Client: The target is elongation factor 1-beta, or possibly one domain of it, and the binder is a nanobody.

Target sequence: MGITLIKIKLMPASPDANIEEIKRKAKEIIEANKGKSVSFEEQPIAFGLKAVIAGFEQNEDDGKLEPIEEGLRKIENVSSAEVTDMRRAFG

Starting nanobody: EVQVVESGGGLVQPGGSLRLSCAASGFTFTEVIIMTAWYRQAPGNQHERVAIIEQYGVTWYRDSVKGRFTISRDNAKNTGYLQMNSLKSEDTAVYYCATNLESDGPYPSIETYWGQGTQVTVSS

Co-folded model of the target and the binder:
């Protein structure tokens, strides 16, 4: 059908977390679940913590975000992963 | 009109314990406490981050307090706590609570509110 544009906000568990390692592992998980065009943005929050916002594309027929969300929550030094934006790219 | 109020400071002997409280009030139901942190500052020093707890219960501690301090939160009371055990003279400082709030809406905002500080003194 179409392509869905997704953003997931990852919260590190620690101000000492290795943000680049979080990004690397996140990219692997997203691509393993058929996500494409993976991009990252850092958002300062407070207390030395920065959110990592992962943006990617997924074909609607390839379907489910649950494996991606579950995989992201298992990354070392990630305390939460929540979808913050989901839009159709073509209409 | 958001208020953050610390309590529970005082004078204690080395090896003793104190429990600090951080009560947050004056925010609306569209605002959520996403993090609570404790900082401390001793005379002549920069303030330093002591502990953080986020809304899902994940914690972080400064290395010098790990195993001795425990941060927690009671969401029903909008109150955070710092249990301080096995206190040492180097823990003497003014302790500040900081509460980080996020509001809902098309323009969500994130703001941090600080308490006035509470003195902790560990006698040498």
């Amino acid at each position: 059908m179409g392509i869905t544009l997704i953003k997931i906000k990852l919260m590190p568990a620690s101000p000492d977390a290795n943000i680049e390692e979080i990004k690397r592992k996140a990219k692997e998980i997203i691509e393993a679940n058929k996500g494409k065009s993976v991009s990252f943005e850092e958002q300062p929050i407070a207390f030395g913590l920065k959110a990592v916002i992962a943006g990617f594309e997924q074909n609607e027929d390839d379907g489910k975000l649950e494996p991606i969300e579950e995989g992201l929550r298992k990354i070392e030094n990630v305390s939460s992963a929540e979808v913050t934006d989901m839009r159709r790219a073509f209409g | 009109e958001v208020q953050v109020v610390e309590s529970g400071g005082g004078l204690v002997q080395p090896g003793g314990s104190l429990r600090l409280s951080c009560a947050a009030s004056g925010f609306t139901f569209t605002e959520v406490i996403i993090m609570t942190a404790w900082y401390r500052q001793a005379p002549g020093n920069q303030h330093e981050r002591v502990a953080i707890i986020e809304q899902y219960g994940v914690t972080w501690y400064r290395d010098s307090v790990k195993g001795r301090f425990t941060i927690s939160r009671d969401n029903a009371k909008n109150t955070g706590y710092l249990q301080m055990n096995s206190l040492k003279s180097e823990d003497t400082a003014v302790y500040y609570c900081a509460t980080n709030l996020e509001s809902d809406g098309p323009y969500p905002s994130i703001e941090t509110y600080w308490g006035q500080g509470t003195q902790v003194t560990v006698s040498s």

Which part of the target is the site?

Consultant: It takes in target strand residues M11, P12, I45, A46, L49, S79 and S80, and loop residues A13, S14, P15, D16, F47 and G48. Every structure and outcome here is a computed prediction, not a measurement. Numbering runs sequentially along each chain and follows no antibody scheme. Each candidate is built on, and compared with, the best design so far, called the reference.

Client: After binder mutations A37M in CDR1 and T112V in CDR3, is the nanobody predicted to attach better?

Consultant: No, it is predicted to attach less well. Methionine adds bulk, and valine replaces threonine's hydroxyl with a methyl group. Neither the start nor this candidate has a reliable placement on the target, so contacts cannot explain the result.

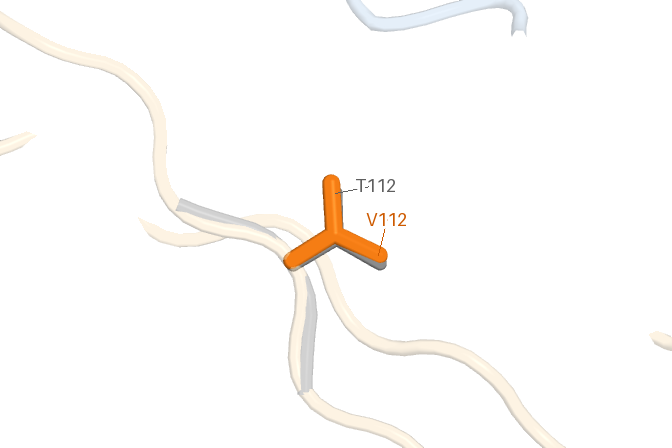
T112V, with the old binder laid onto the new pose, the old side chain gray and the new one orange; target residues, blue in close-ups, are too distant to be drawn here. These views use one predicted model apiece and draw its polar contacts as dashes; the text goes by what most predictions agree on, which may be fewer bonds.

Client: Following M35Y in CDR1 and W60L in CDR2, how does modelled binding compare?

Consultant: The candidate is modelled to bind worse than the reference. One position gains an aromatic side chain while the other loses one. With the binding geometry uncertain, neither mutation can be singled out.

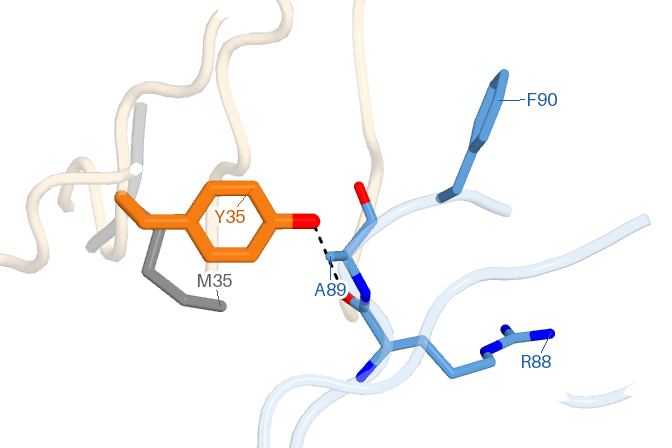
M35Y with target R88, A89 and F90, the old binder laid onto the new pose.

Client: Would M35V with N100Y in CDR3 be expected to raise or lower binding?

Consultant: Lower it, most likely. Valine is shorter and less flexible than methionine, and tyrosine is much larger than asparagine, but there is no dependable pose to show what either touches.

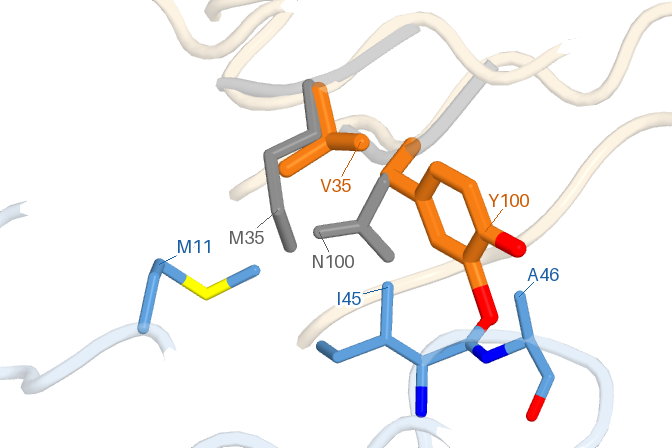
M35V and N100Y with target M11, I45 and A46, the old binder superimposed on the new pose.

Client: Does V58T in CDR2, together with N100D, disrupt the predicted association?

Consultant: Yes, association is predicted to suffer. Both mutations roughly preserve shape, with threonine adding a hydroxyl and aspartate a negative charge. The nanobody's position remains unresolved, and so does the cause.

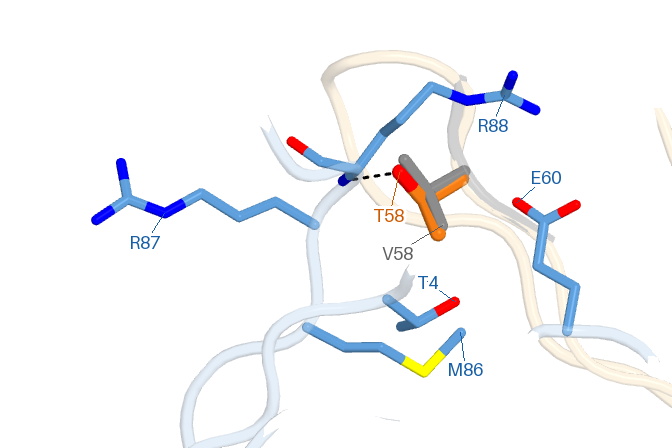
V58T with target T4, E60, M86, R87 and R88, the old binder overlaid on the new pose.

Client: Does I52M alone, in CDR2, improve the computed affinity?

Consultant: No, computed affinity drops. In this background, branched isoleucine is preferred to the more flexible methionine, although both are hydrophobic. The modelled contacts are too uncertain to say why.

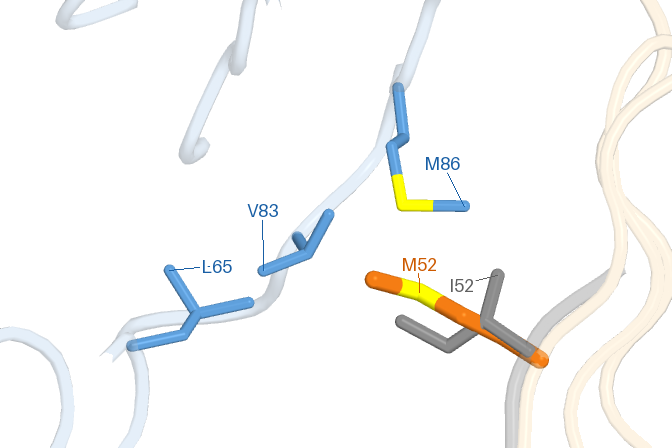
I52M with target L65, V83 and M86, the old binder laid onto the new pose.

Client: Is predicted binding worse or better with A37F and V58W?

Consultant: Worse, by the prediction. Small side chains in CDR1 and CDR2 become large aromatics. Crowding is conceivable, but without a trustworthy complex that is a guess.

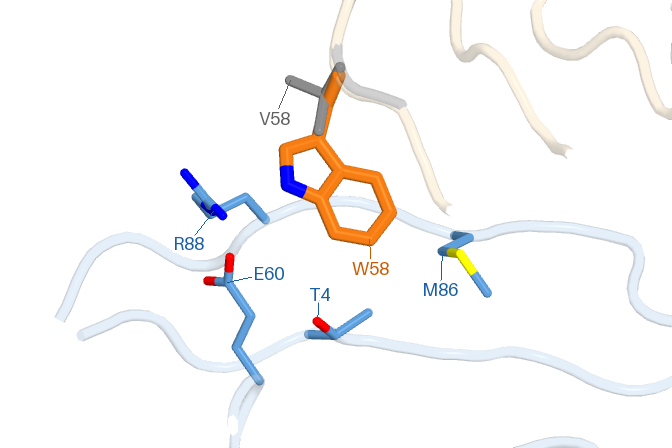
V58W with target T4, E60, M86 and R88, the old binder superimposed on the new pose.

Client: After V58A and W60Y, is the binder expected to attach better?

Consultant: No, it is expected to attach less well. Both CDR2 side chains shrink, though position 60 stays aromatic. No settled binding mode emerges to account for the decline.

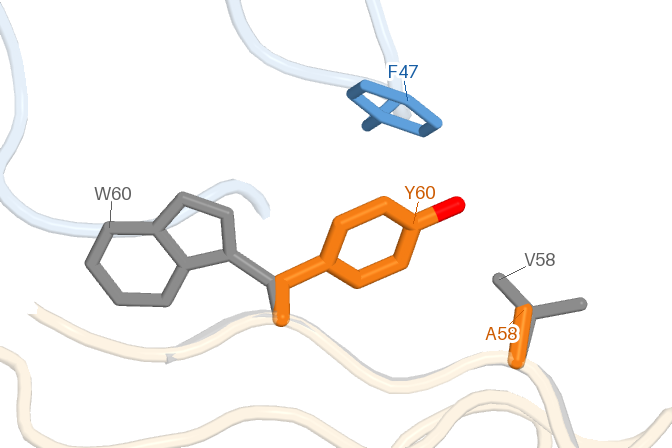
W60Y and V58A with target F47, the old binder overlaid on the new pose.

Client: Following I52T and E54H, both in CDR2, how does the candidate compare?

Consultant: It is predicted to bind worse than the reference. Position 52 becomes smaller and more polar, while position 54 trades a carboxylate for an imidazole ring. The pose is doubtful, and their effects cannot be separated.

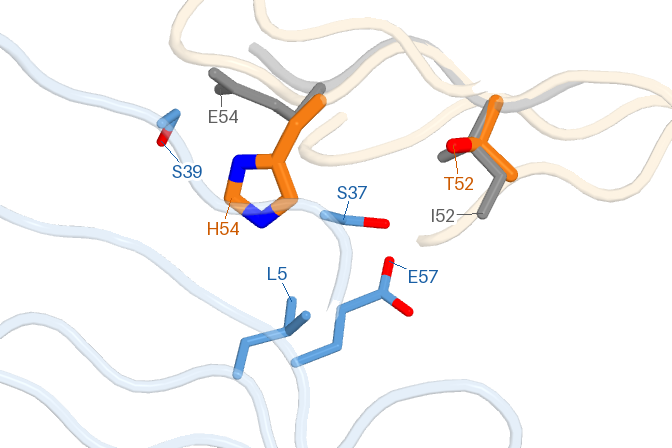
I52T and E54H with target L5, S37, S39 and E57, the old binder laid onto the new pose.

Client: Would M35K be expected to raise or lower binding?

Consultant: Lower it, most likely. Lysine puts a charge on a formerly nonpolar CDR1 side chain. Along with the tyrosine and valine candidates, this suggests that methionine suits the position, though only lysine is tried alone and none offers reliable contacts.

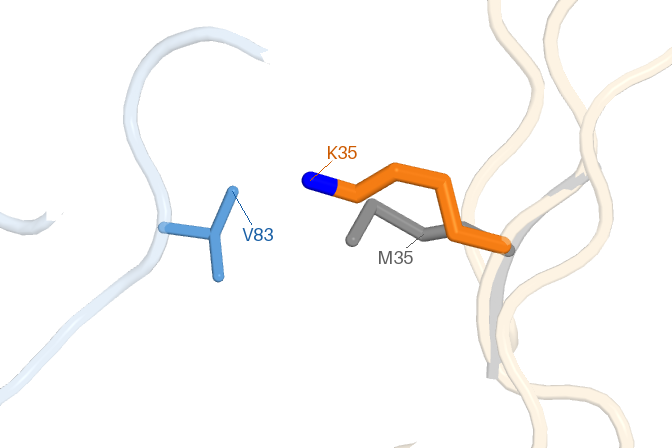
M35K with target V83, the old binder superimposed on the new pose.

Client: Does A37L, paired with E102W in CDR3, disrupt the modelled association?

Consultant: Yes, modelled association weakens. Both add hydrophobic bulk, and the placement is still ambiguous. Every candidate that enlarges binder A37 fares worse, but each carries a second mutation.

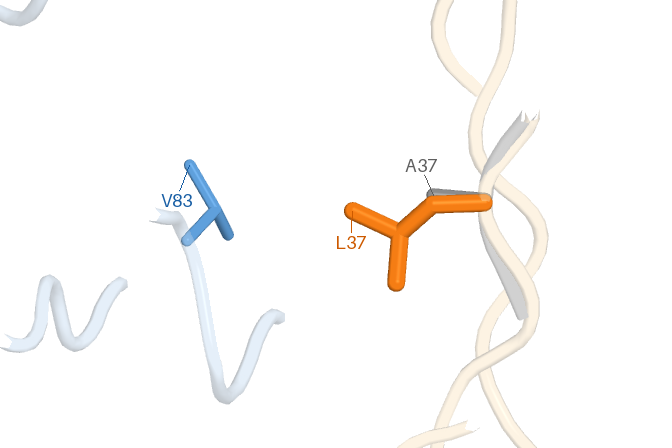
A37L with target V83, the old binder overlaid on the new pose.

Client: Does I52A, with I110Y in CDR3, improve predicted affinity?

Consultant: No, predicted affinity falls. One isoleucine is cut back to a methyl group and the other becomes aromatic, with no credible interface to explain the effect. The starting design remains the reference.

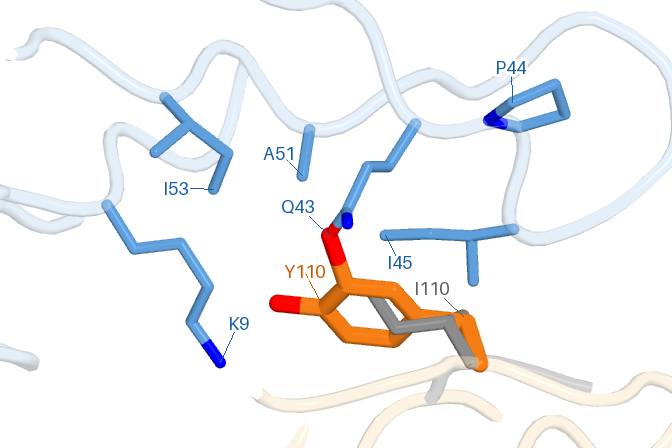
I110Y with target K9, Q43, P44, I45, A51 and I53, the old binder laid onto the new pose.

Client: Is computed binding worse or better with Y56N in CDR2?

Consultant: Far better, as computed. With tyrosine the nanobody has no reliable placement, whereas N56 makes a hydrogen bond to the backbone of target S79. A reasonable inference is that the short amide lets CDR2 settle against this strand where the bulky ring cannot. As the only mutation, Y56N earns the credit, and this candidate becomes the reference.

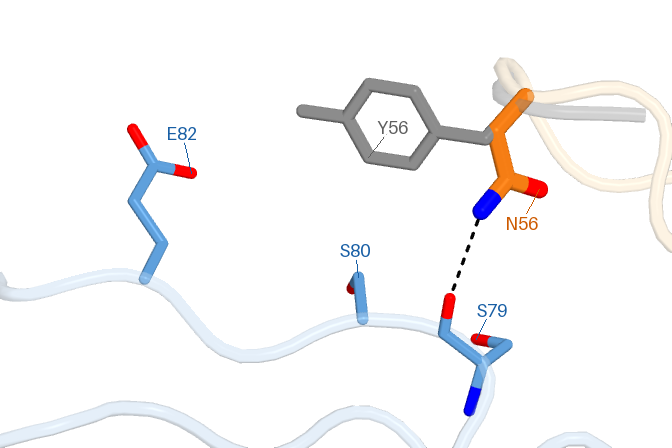
Y56N with target S79, S80 and E82.

Client: After N100A and S103D, both in CDR3, is the binder predicted to attach better?

Consultant: Yes, it is predicted to attach better. Binder N100 lies against target A46 and F47, while A100 touches just F47. A methyl group may suit that aromatic ring better than a polar amide, which is costly to bury without hydrogen bond partners. Position 103 makes no lasting target contact as serine or aspartate, but its contribution cannot be excluded. Both mutations carry forward.

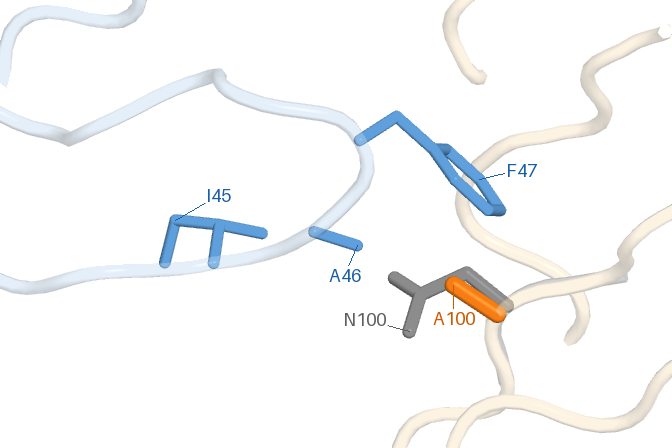
N100A with target I45, A46 and F47.

Client: Following T99V and I110L in CDR3, how does modelled binding compare?

Consultant: The candidate is modelled to bind comparably. Binder position 99 only grazes target F47 as either threonine or valine, and leucine at 110 rests on target I45 as isoleucine does. These similarly sized replacements appear to preserve the packing without adding to it. Neither is kept.

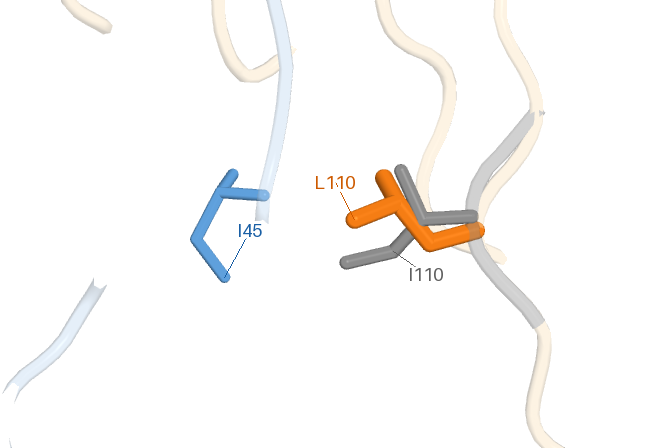
I110L with target I45.

Client: Would E54R with A100S be expected to raise or lower binding?

Consultant: Lower it, most likely. Binder R54 retains glutamate's hydrogen bond to target S79 and adds packing against target M11, while S100 still touches target F47. Elsewhere, however, binder N56 loses its bond to the S79 backbone, and binder V58 loses contact with target A13. The long arginine may displace its CDR2 neighbors, and serine's hydroxyl may be less welcome beside the ring. Either could contribute, and the reference stays as it is.

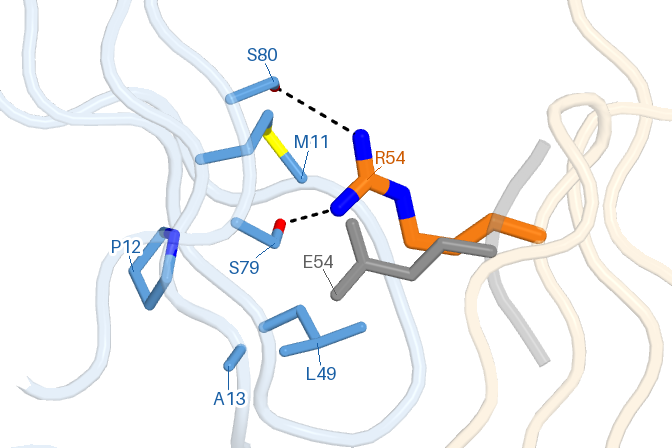
E54R with target M11, P12, A13, L49, S79 and S80.

Client: Does I110Y on its own disrupt the predicted association?

Consultant: No, predicted association is about the same. Tyrosine keeps isoleucine's contact with target I45, reaches target Q43 and forms a hydrogen bond to target K9. Those additions bring no clear gain, perhaps because these polar groups are already well satisfied by water. The reference keeps I110.

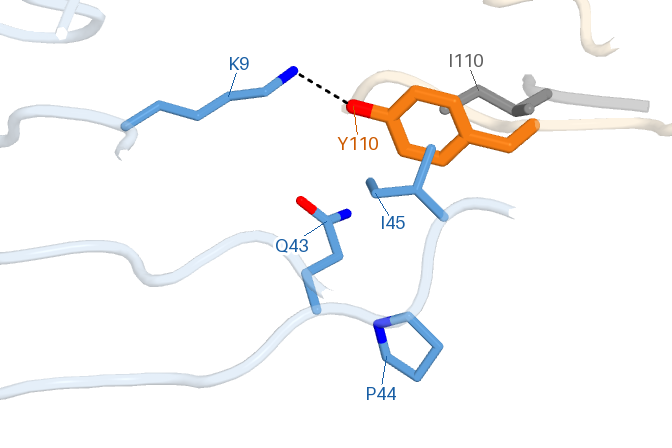
I110Y with target K9, Q43, P44 and I45.

Client: Does E54Q, with D104R in CDR3, improve the computed affinity?

Consultant: Yes, computed affinity improves. Binder Q54 keeps the hydrogen bond to target S79, adds one to the backbone of target P12 and sits against target L49. Nearby, binder W60 gains a hydrogen bond to target D16. Glutamine is about the size of glutamate but can donate hydrogen bonds, so it may satisfy the backbone without the bulk of arginine or the rigid ring of histidine. Position 104 has no persistent target contact before or after, yet its charge reversal could matter, so the credit belongs to the pair. Both are kept.

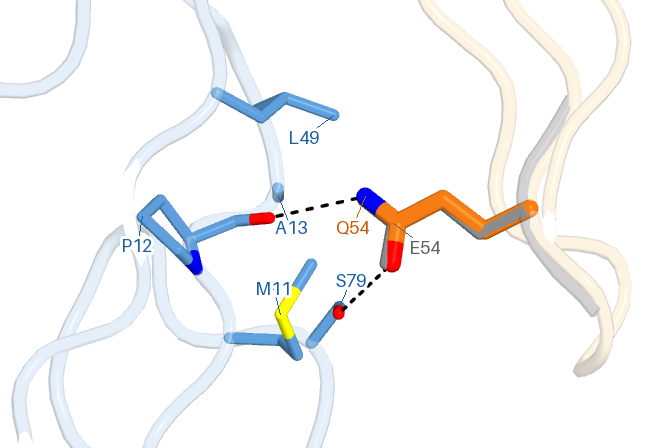
E54Q with target M11, P12, A13, L49 and S79.

Client: Which design ranks highest overall?

Consultant: The one carrying E54Q, Y56N, N100A, S103D and D104R. It is predicted to bind far better than the start, and its interface is modelled with confidence.

Its sequence is: EVQVVESGGGLVQPGGSLRLSCAASGFTFTEVIIMTAWYRQAPGNQHERVAIIQQNGVTWYRDSVKGRFTISRDNAKNTGYLQMNSLKSEDTAVYYCATALEDRGPYPSIETYWGQGTQVTVSS

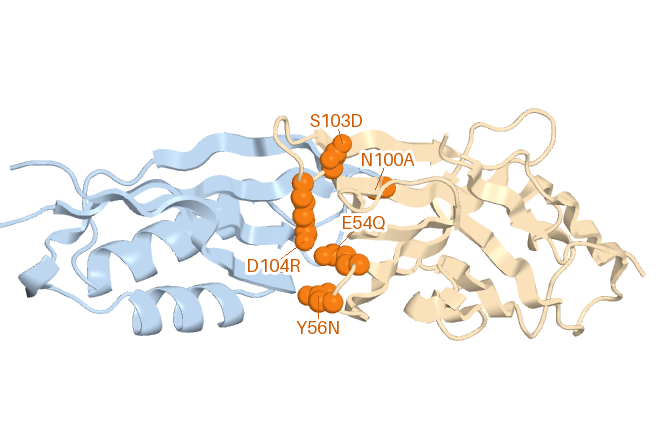
The whole final complex, with the target pale blue, the binder pale orange and the side chains that differ from the start as orange spheres.

Client: What does this target want from a binder?

Consultant: The predictions favor a largely nonpolar pocket around target F47, lined by binder M35, A37, I52, A98, A100 and T112, with framework residues Y39 and R49. Binder R49 also hydrogen bonds to the F47 backbone. Alanine appears to suit positions 37 and 100, although that evidence comes from paired mutations. Larger hydrophobic side chains extend the patch: binder M35 reaches target I45, A46 and L49, and binder I52 meets target P15 and L49. Binder position 110 is more tolerant, covering target I45 about equally well as isoleucine, leucine or tyrosine.

In CDR2, the predictions favor neutral amides that bond to the target's backbone: above all asparagine at 56, facing target S79, and probably glutamine at 54, bridging target P12 and S79. Beside them, binder V58 touches target A13 and S79, and binder W60 lies along target S14 and P15 while hydrogen bonding to S14 and D16.

The clearest things to avoid in the binder are tyrosine at 56, lysine at 35 and methionine at 52. Paired mutations also argue, less firmly, against enlarging 37, shrinking 52, replacing V58 or W60, or putting arginine or histidine at 54. Extra contacts alone do not ensure better predicted binding, so the favored side chains are those that fit while leaving their neighbors' contacts intact.